Interviewer: How does an antibody grip a surface where charged side chains crowd along a helix, right beside leucines and phenylalanines? That is the problem posed by this site on the dimethylamine monooxygenase subunit DmmA-like C-terminal domain-containing protein from Bacillaceae.

The target is: MNNLIVDQASFIDGKRKYLICANHRGRELIQPILEKLLEKNYSFDFVFIGFDSTPEQIQTNIKTWLQNQKMGSYLYIALSKEELKNLRPMIEDVGFFEDEVQYVGYGELNSKVFCCRCHSITEVKNLEFGREIKCQNCHLLLSVSDHYSAHYDAYLGNVAIL

The starting antibody Fv is: VH: EVQLVQSGAEVKKPGASVKVSCKASGYNITKLKTHWVRQAPGQGLEWIGGIDVEEDKTFYRRKFQGRVTMTADTSTSTVYMELSSLRSEDTAVYYCARLRIFSHALGYWGQGTLVTVSS VL: DVQVTQSPSSLSASVGDRVTITCRSSESPPDPNAIDELSWYLHKPGKAPQLLIYEASFRVSGVPDRFSGSGSGTDFTLTISSLQPEDFATYYCQQYLKNQGTFGQGTKVEIK

Backbone model:
Amino acid sequence: MNNLIVDQASFIDGKRKYLICANHRGRELIQPILEKLLEKNYSFDFVFIGFDSTPEQIQTNIKTWLQNQKMGSYLYIALSKEELKNLRPMIEDVGFFEDEVQYVGYGELNSKVFCCRCHSITEVKNLEFGREIKCQNCHLLLSVSDHYSAHYDAYLGNVAIL
Amino acid sequence: EVQLVQSGAEVKKPGASVKVSCKASGYNITKLKTHWVRQAPGQGLEWIGGIDVEEDKTFYRRKFQGRVTMTADTSTSTVYMELSSLRSEDTAVYYCARLRIFSHALGYWGQGTLVTVSS
Amino acid sequence: DVQVTQSPSSLSASVGDRVTITCRSSESPPDPNAIDELSWYLHKPGKAPQLLIYEASFRVSGVPDRFSGSGSGTDFTLTISSLQPEDFATYYCQQYLKNQGTFGQGTKVEIK
């Protein structure tokens, strides 16, 4: 899940249409993609997320925009990691799956890991799946899976095998 | 990769003209404006003007109006700046620069062309 | 024509100092919701200028975070929070307004 969000965008060639969504900071991250699209003379749509947009306006505007897209579209979306985490369920629901979208994120993403032994929650900055963390309560070394629990609002932490 | 490569240094007499070239690679010159900036010895940067190749429009600083002409050749991906009626005060390094996408900030610069105007 | 004035014209500083350069324009965008097209450049002899900051406060990728820009309307500031040896250079602001890209006169930052 968190490994889906990248710090640097990669250009994916061969798409019918390119869709770009970015805020002020995300615009800087997406510059290499924009330069490549101009080099190849490919057309693209650009949606800018301004400072005055509420989270609800962002969600609704992006959903409406993506729902109107035809097959063969490729999305680059460049926002904070927290914004991307919040938007991803909707983006998937409208039909943009892993091979049709790149999530390009900046900043920190605070994630929660559920300890399988003591059931405590450990907060981790910029969590990467498959890496090991130490439970803050019982100190067990955990391997973090990509299984998310909506009940705990956390990823499942299993015993790490050294 | 965006790259702007300018023509070589020139020595001119007062009253002559100079035409500096700026060959662009890594993008389509019709999609982004090209600006020209100069720096005379001991002086600051001075904006000269720019060209919008797609719209076939130029915009010049008033000081240069009537002496400067900017053109483009899309087949060679090259932008030109010609300055006429040269004076010794026109001795400077001349830069071409391209905007950032969605900004008027000058993000990409040529290496500069020294133009010397002397008797 | 738009006038853009930098202050100071030069300064002497030591490595580690906080440096502040101001840029003042005679005009601002008539639309109060318009973006301030104010950029900051670093320029060293024999090299092309390097863009540091665009739209008053946004840092270009690869520019160290010790560089920051602020301000709006007619008054803008570039701050270098802890001056490094490679930062001794001349700095320029540029305002883009009314299809004119006016530079300030420059601020030379010299080693003390």

Designer: Every structure and outcome here is a model's prediction, not a measurement. Binder residues carry HC or LC for the heavy or light chain, and all others belong to the target. Numbering is sequential along each chain.

At the start, HC Ile101 and HC Phe102 in CDR-H3 cover a hydrophobic patch formed by target Leu34, Leu38 and Phe46. Salt bridges join HC Arg98 to Glu35, HC Arg100 to Glu28, and LC Glu55 to Arg27. Each variant is built on the best design so far, the incumbent, and compared with it.

Interviewer: Tighter or looser binding after HC Phe102→Met with LC Tyr54→Asp?

Designer: Looser, the model predicts, so the incumbent stays. HC Phe102 rests against Leu34 and Phe46, while LC Tyr54 in the framework hydrogen-bonds to Glu28. The variant has no reliable pose. Methionine may cover the patch less well than a ring, or aspartate may repel Glu28, but the effects can't be separated.

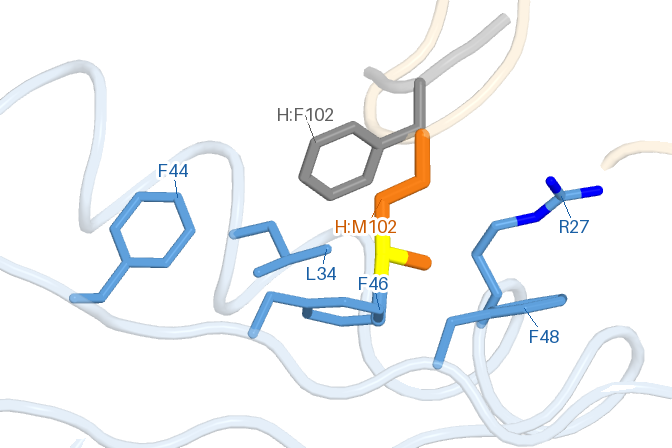
HC Phe102→Met is shown with the old side chain gray, the new one orange, and target residues including Leu34, Phe44 and Phe46 blue. Here and below, any dashes link polar atoms that lie close in one sampled model; some don't hold up in repeat predictions, and the text doesn't count them.

Interviewer: Should HC Gly26→Tyr with LC Val60→Tyr be avoided?

Designer: Yes, predicted binding drops, and neither is kept. HC Gly26 in CDR-H1 only grazes Glu35 and Glu39, as LC Val60 in CDR-L2 does Glu28. The model can't confidently place the variant. Perhaps one of these edge positions lacks room for a ring.

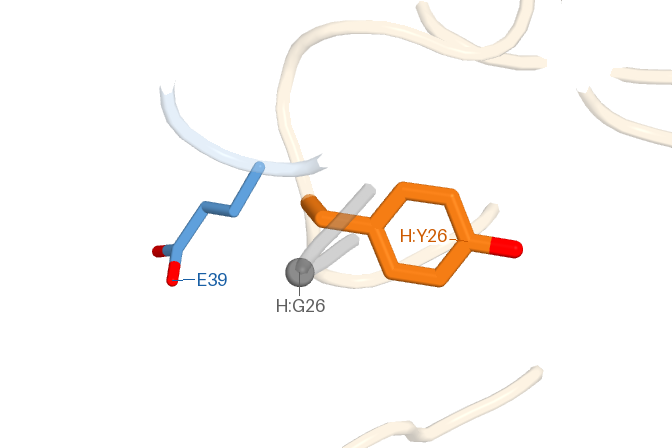
HC Gly26→Tyr near target Glu39, with the variant laid onto the incumbent's pose.

Interviewer: Suppose LC Glu55→Tyr goes in. What happens to binding?

Designer: It is predicted to decrease, so the glutamate stays. This CDR-L2 residue forms a salt bridge with Arg27, which tyrosine cannot do. No dependable pose emerges, so I can only infer that a large neutral ring suits this spot less well than an acid.

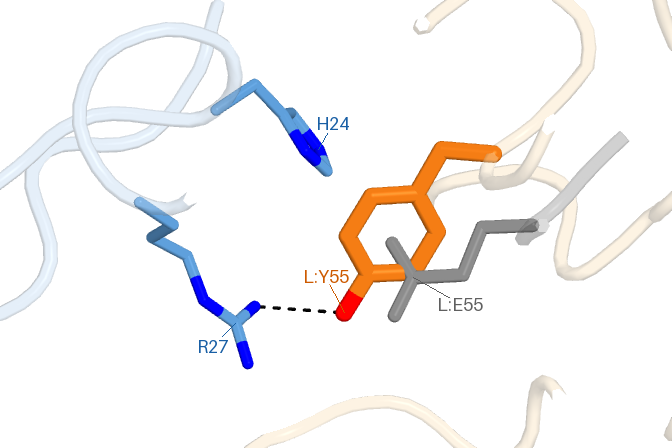
LC Glu55→Tyr beside target His24 and Arg27.

Interviewer: Is the interaction likely to be reinforced by LC Tyr54→Leu?

Designer: No, it is predicted to be left about as it is, and the incumbent stands. The hydrogen bond to Glu28 goes, and leucine merely brushes Arg27. That suggests the bond contributes little, as is common when water can take a partner's place.

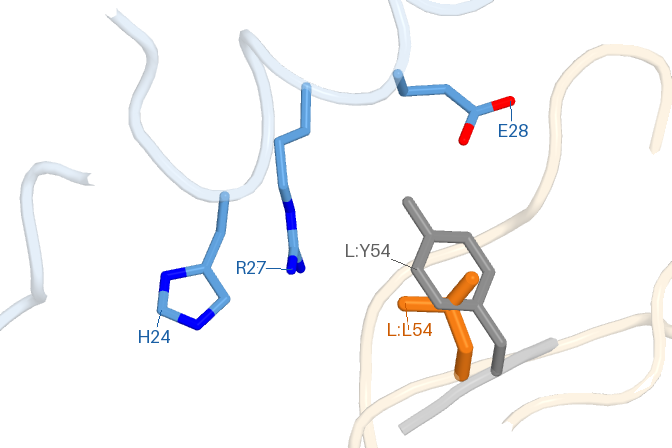
LC Tyr54→Leu with target His24, Arg27 and Glu28.

Interviewer: Tighter or looser after LC Phe58→Leu?

Designer: Tighter in the prediction, and this becomes the incumbent. In CDR-L2, the phenylalanine lies against His24 and Phe51, whereas leucine meets His24 and Arg25. Elsewhere, LC Ile35 gains packing against His24 and Phe48, and HC Phe102 gains a backbone hydrogen bond with Arg27, while LC Ser61 stops packing against Glu28. The smaller side chain may let neighbouring loops settle closer.

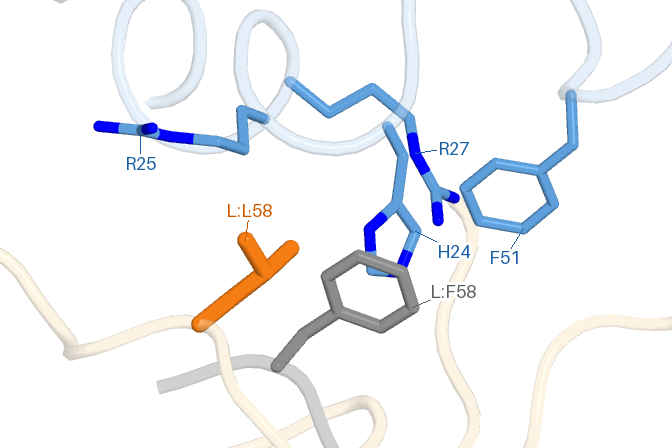
LC Phe58→Leu among target His24, Arg25, Arg27 and Phe51.

Interviewer: Should LC Ser57→Gln be avoided?

Designer: Not necessarily; it is modelled as neutral, though it isn't carried forward. The CDR-L2 serine hardly reaches His24, while glutamine both leans on it and hydrogen-bonds to it. The cost of immobilising a flexible polar side chain may cancel that gain.

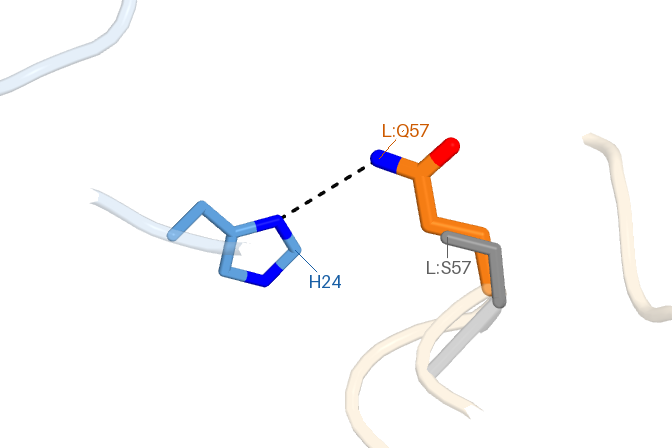
LC Ser57→Gln next to target His24.

Interviewer: What happens to binding with HC Arg100→Tyr?

Designer: Predicted binding decreases sharply, so the change is dropped. The arginine pairs with Glu28 and lies along Gln31, and the variant has no trustworthy pose. Tyrosine removes a charge and adds a rigid ring together. The ring may fit badly here, so this doesn't establish that the charge is needed.

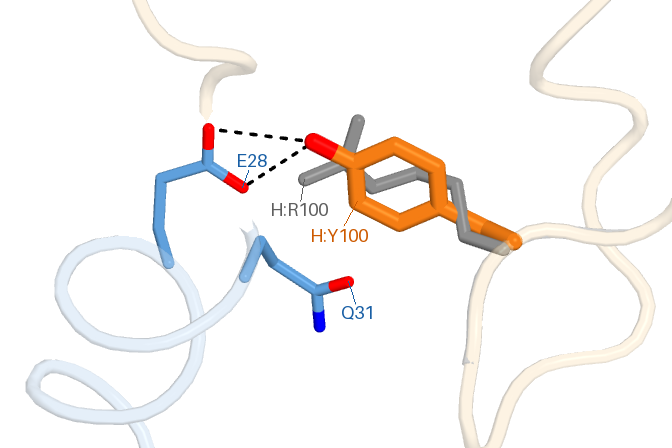
HC Arg100→Tyr with target Glu28 and Gln31.

Interviewer: Is the interaction likely to be reinforced by LC Glu55→Leu with LC Leu58→Gln?

Designer: No, it is expected to be badly undermined, and the incumbent holds. LC Glu55 now touches and hydrogen-bonds to His24 besides pairing with Arg27, and LC Leu58 sits against His24 and Arg25. The new contacts are uncertain. Exchanging polar and hydrophobic character could mismatch either position.

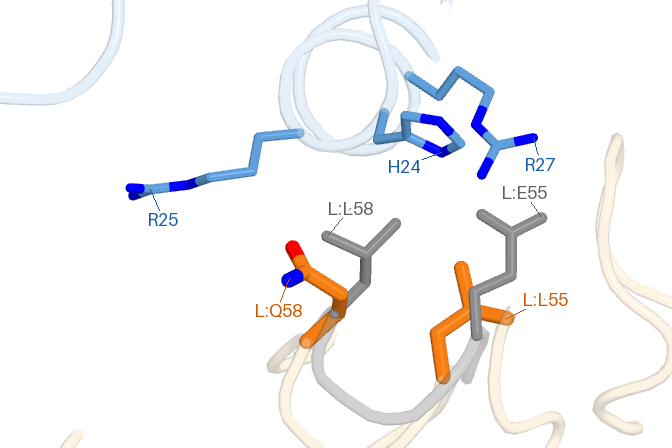
LC Glu55→Leu and LC Leu58→Gln near target His24, Arg25 and Arg27.

Interviewer: Tighter or looser after LC Ile35→Met?

Designer: Neither, really, by the model's estimate, so isoleucine remains. This CDR-L1 position keeps its contact with His24 and trades Phe48 for Phe51. One hydrophobic contact seems about as useful as the other.

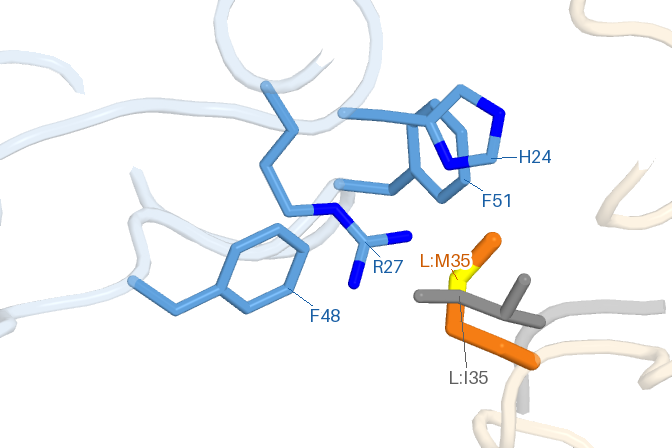
LC Ile35→Met with target His24, Phe48 and Phe51.

Interviewer: Should HC Arg100→Gly with HC Phe102→Leu be avoided?

Designer: Yes, computed binding drops steeply, and both are discarded. In the incumbent, HC Arg100 engages Glu28 and Gln31, and HC Phe102 nestles against Leu34, Phe44 and Phe46. The variant finds no convincing placement. Glycine could loosen the loop, and leucine could underfill the patch, but neither is tested alone.

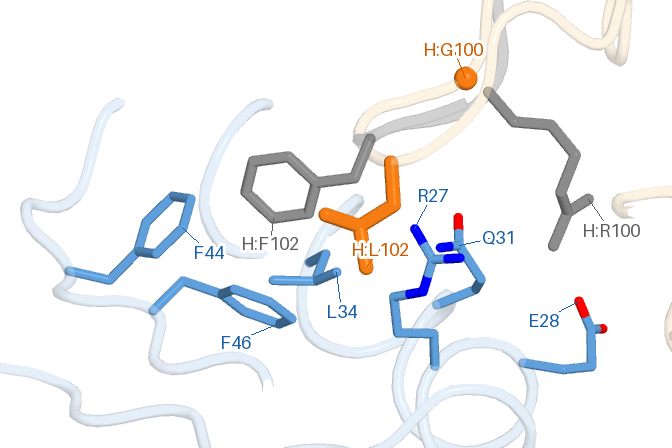
HC Arg100→Gly and HC Phe102→Leu laid onto the incumbent's pose, near target Glu28, Gln31, Leu34, Phe44 and Phe46.

Interviewer: Say HC Arg98→His comes in with LC Arg59→Asn. What happens to binding?

Designer: It decreases greatly in the prediction, so both arginines stay. HC Arg98 forms the salt bridge to Glu35, while LC Arg59 in CDR-L2 scarcely meets Glu28. Histidine is shorter and mostly uncharged, making loss of that bridge a plausible cause. With paired changes and no reliable pose, that remains an inference.

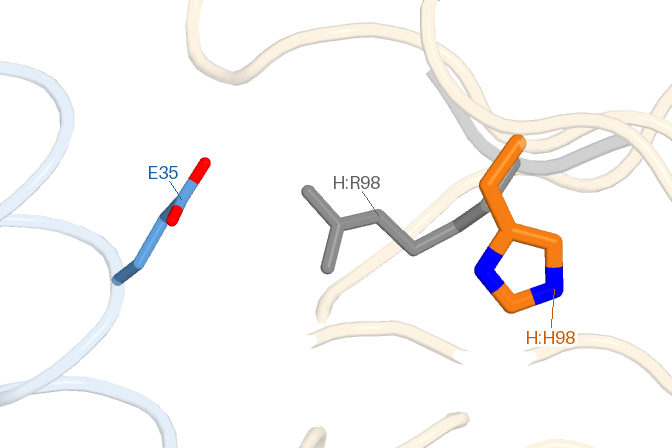
HC Arg98→His beside target Glu35.

Interviewer: Is the interaction likely to be reinforced by HC Ile101→Val with HC Phe102→Tyr?

Designer: Yes, reinforcement is predicted, and the pair joins the incumbent. Valine still contacts Leu34, Glu35 and Leu38, with a backbone hydrogen bond to Gln31. Tyrosine still covers Leu34, Phe44 and Phe46, with a backbone hydrogen bond to Arg27. These unchanged contacts don't explain the gain, and neither change can take sole credit.

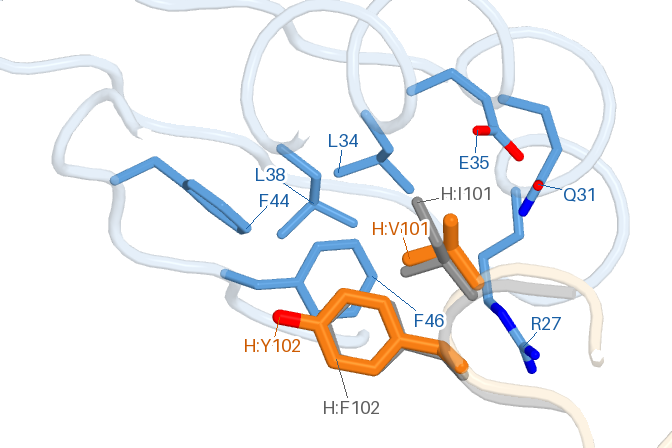
HC Ile101→Val and HC Phe102→Tyr with target residues including Leu34, Leu38, Phe44 and Phe46.

Interviewer: Tighter or looser after HC Ser103→Tyr with LC Val60→Tyr?

Designer: Much looser, according to the model, so the incumbent is unchanged. HC Ser103 in CDR-H3 just skims Arg27, and LC Val60 just skims Glu28. With both enlarged, the pose is unresolved. A lightly contacting residue may have little free space around it.

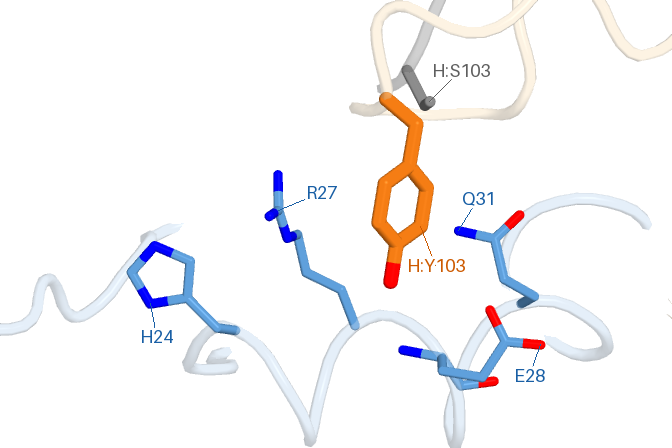
HC Ser103→Tyr near target His24, Arg27, Glu28 and Gln31.

Interviewer: Should HC Tyr102→Glu with LC Val60→Tyr be avoided?

Designer: Yes, expected binding drops heavily, and neither is adopted. HC Tyr102 lies against Leu34, Phe44 and Phe46, where burying a carboxylate would probably be costly, though no firm pose shows it. LC Val60→Tyr, at the fringe by Glu28, may share the blame, since every variant carrying it fares worse.

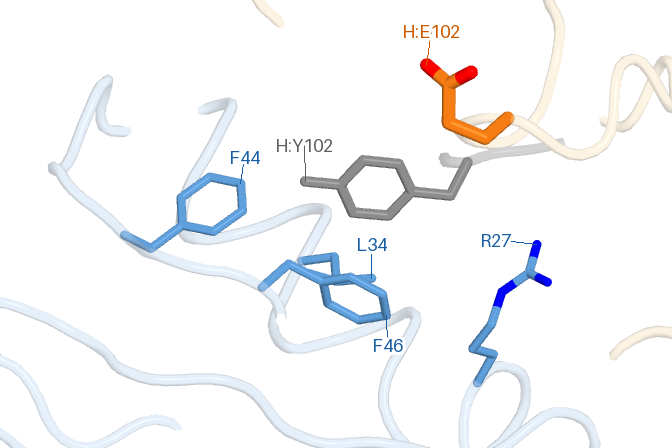
HC Tyr102→Glu laid onto the incumbent's pose, with target Arg27, Leu34, Phe44 and Phe46.

Interviewer: What happens to binding with HC Arg100→Ile and LC Ser57→Asp?

Designer: Predicted binding increases greatly, making this the incumbent. Where serine hardly reaches His24, LC Asp57 hydrogen-bonds to it and makes both a salt bridge and a backbone hydrogen bond with Arg25. HC Ile100 gives up the bridge to Glu28 and only grazes Gln31 and Glu35.

Elsewhere, HC Val101 gains backbone hydrogen bonds with Arg27 and Glu35, and HC Val2 meets Glu39. LC Tyr54 loses its bond to Glu28, and LC Glu55 loses its bond to His24 and its bridge to Arg27. The interface may be reseating around the new charge pair, or around a smaller residue in CDR-H3; their shares are unknown.

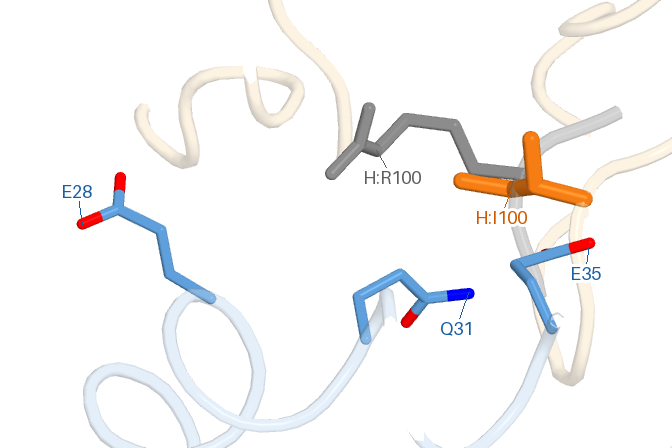
HC Arg100→Ile with target Glu28, Gln31 and Glu35.

Interviewer: Is the interaction likely to be reinforced by HC Ile100→Gln with LC Leu58→Tyr?

Designer: No, it is predicted to be severely undermined, so the incumbent stays. HC Ile100 makes little contact, but LC Leu58 now fits among His24, Arg25, Arg27 and Glu28. The variant can't be placed with confidence. A ring may crowd that niche, consistent with leucine outdoing phenylalanine there, although the glutamine could also matter.

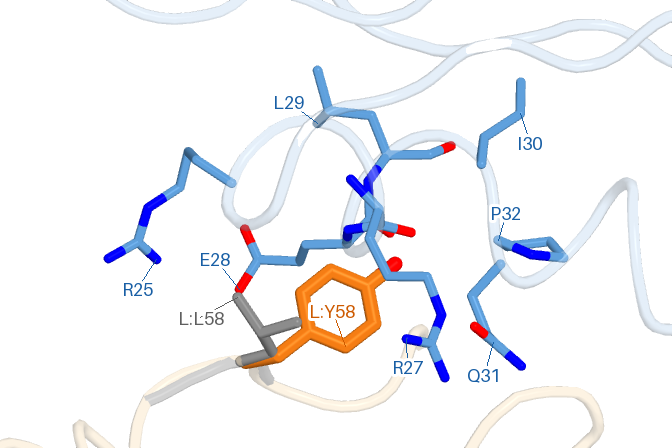
LC Leu58→Tyr laid onto the incumbent's pose, near target Arg25, Arg27, Glu28 and Gln31.

Interviewer: Which design comes out best overall?

Designer: The one carrying HC Arg100→Ile, HC Ile101→Val, HC Phe102→Tyr, LC Ser57→Asp and LC Phe58→Leu. It is predicted to bind far better than the start, with moderate confidence in its modelled interface.

Its sequence is: VH: EVQLVQSGAEVKKPGASVKVSCKASGYNITKLKTHWVRQAPGQGLEWIGGIDVEEDKTFYRRKFQGRVTMTADTSTSTVYMELSSLRSEDTAVYYCARLIVYSHALGYWGQGTLVTVSS VL: DVQVTQSPSSLSASVGDRVTITCRSSESPPDPNAIDELSWYLHKPGKAPQLLIYEADLRVSGVPDRFSGSGSGTDFTLTISSLQPEDFATYYCQQYLKNQGTFGQGTKVEIK

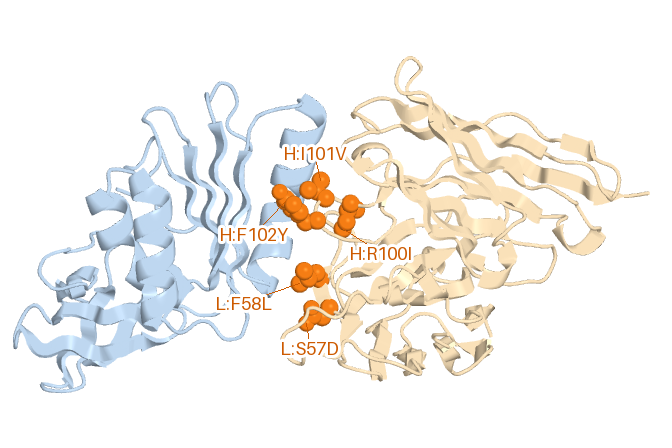
The whole final complex, with the target pale blue, the binder pale orange, and side chains that differ from the start as orange spheres.

Interviewer: So what does this target want from a binder?

Designer: The predictions favor hydrophobic cover from CDR-H3, with compact HC Val101 against Leu34 and Leu38 and an aromatic ring at HC position 102 against Leu34, Phe44 and Phe46. They favor matched charges on either side, HC Arg98 for Glu35 and LC Asp57 for Arg25, the latter supported only together with HC Ile100. The clearest single gain is leucine at LC position 58, beside His24 and Arg25.

LC position 35 tolerates methionine and LC position 54 leucine, while LC Glu55 is best left alone. The predictions disfavor tyrosine at HC position 100 and rings at LC position 58. On the weaker evidence of paired changes, they also disfavor removing the ring at HC position 102, replacing HC Arg98, and putting tyrosine at HC positions 26 and 103 or LC position 60.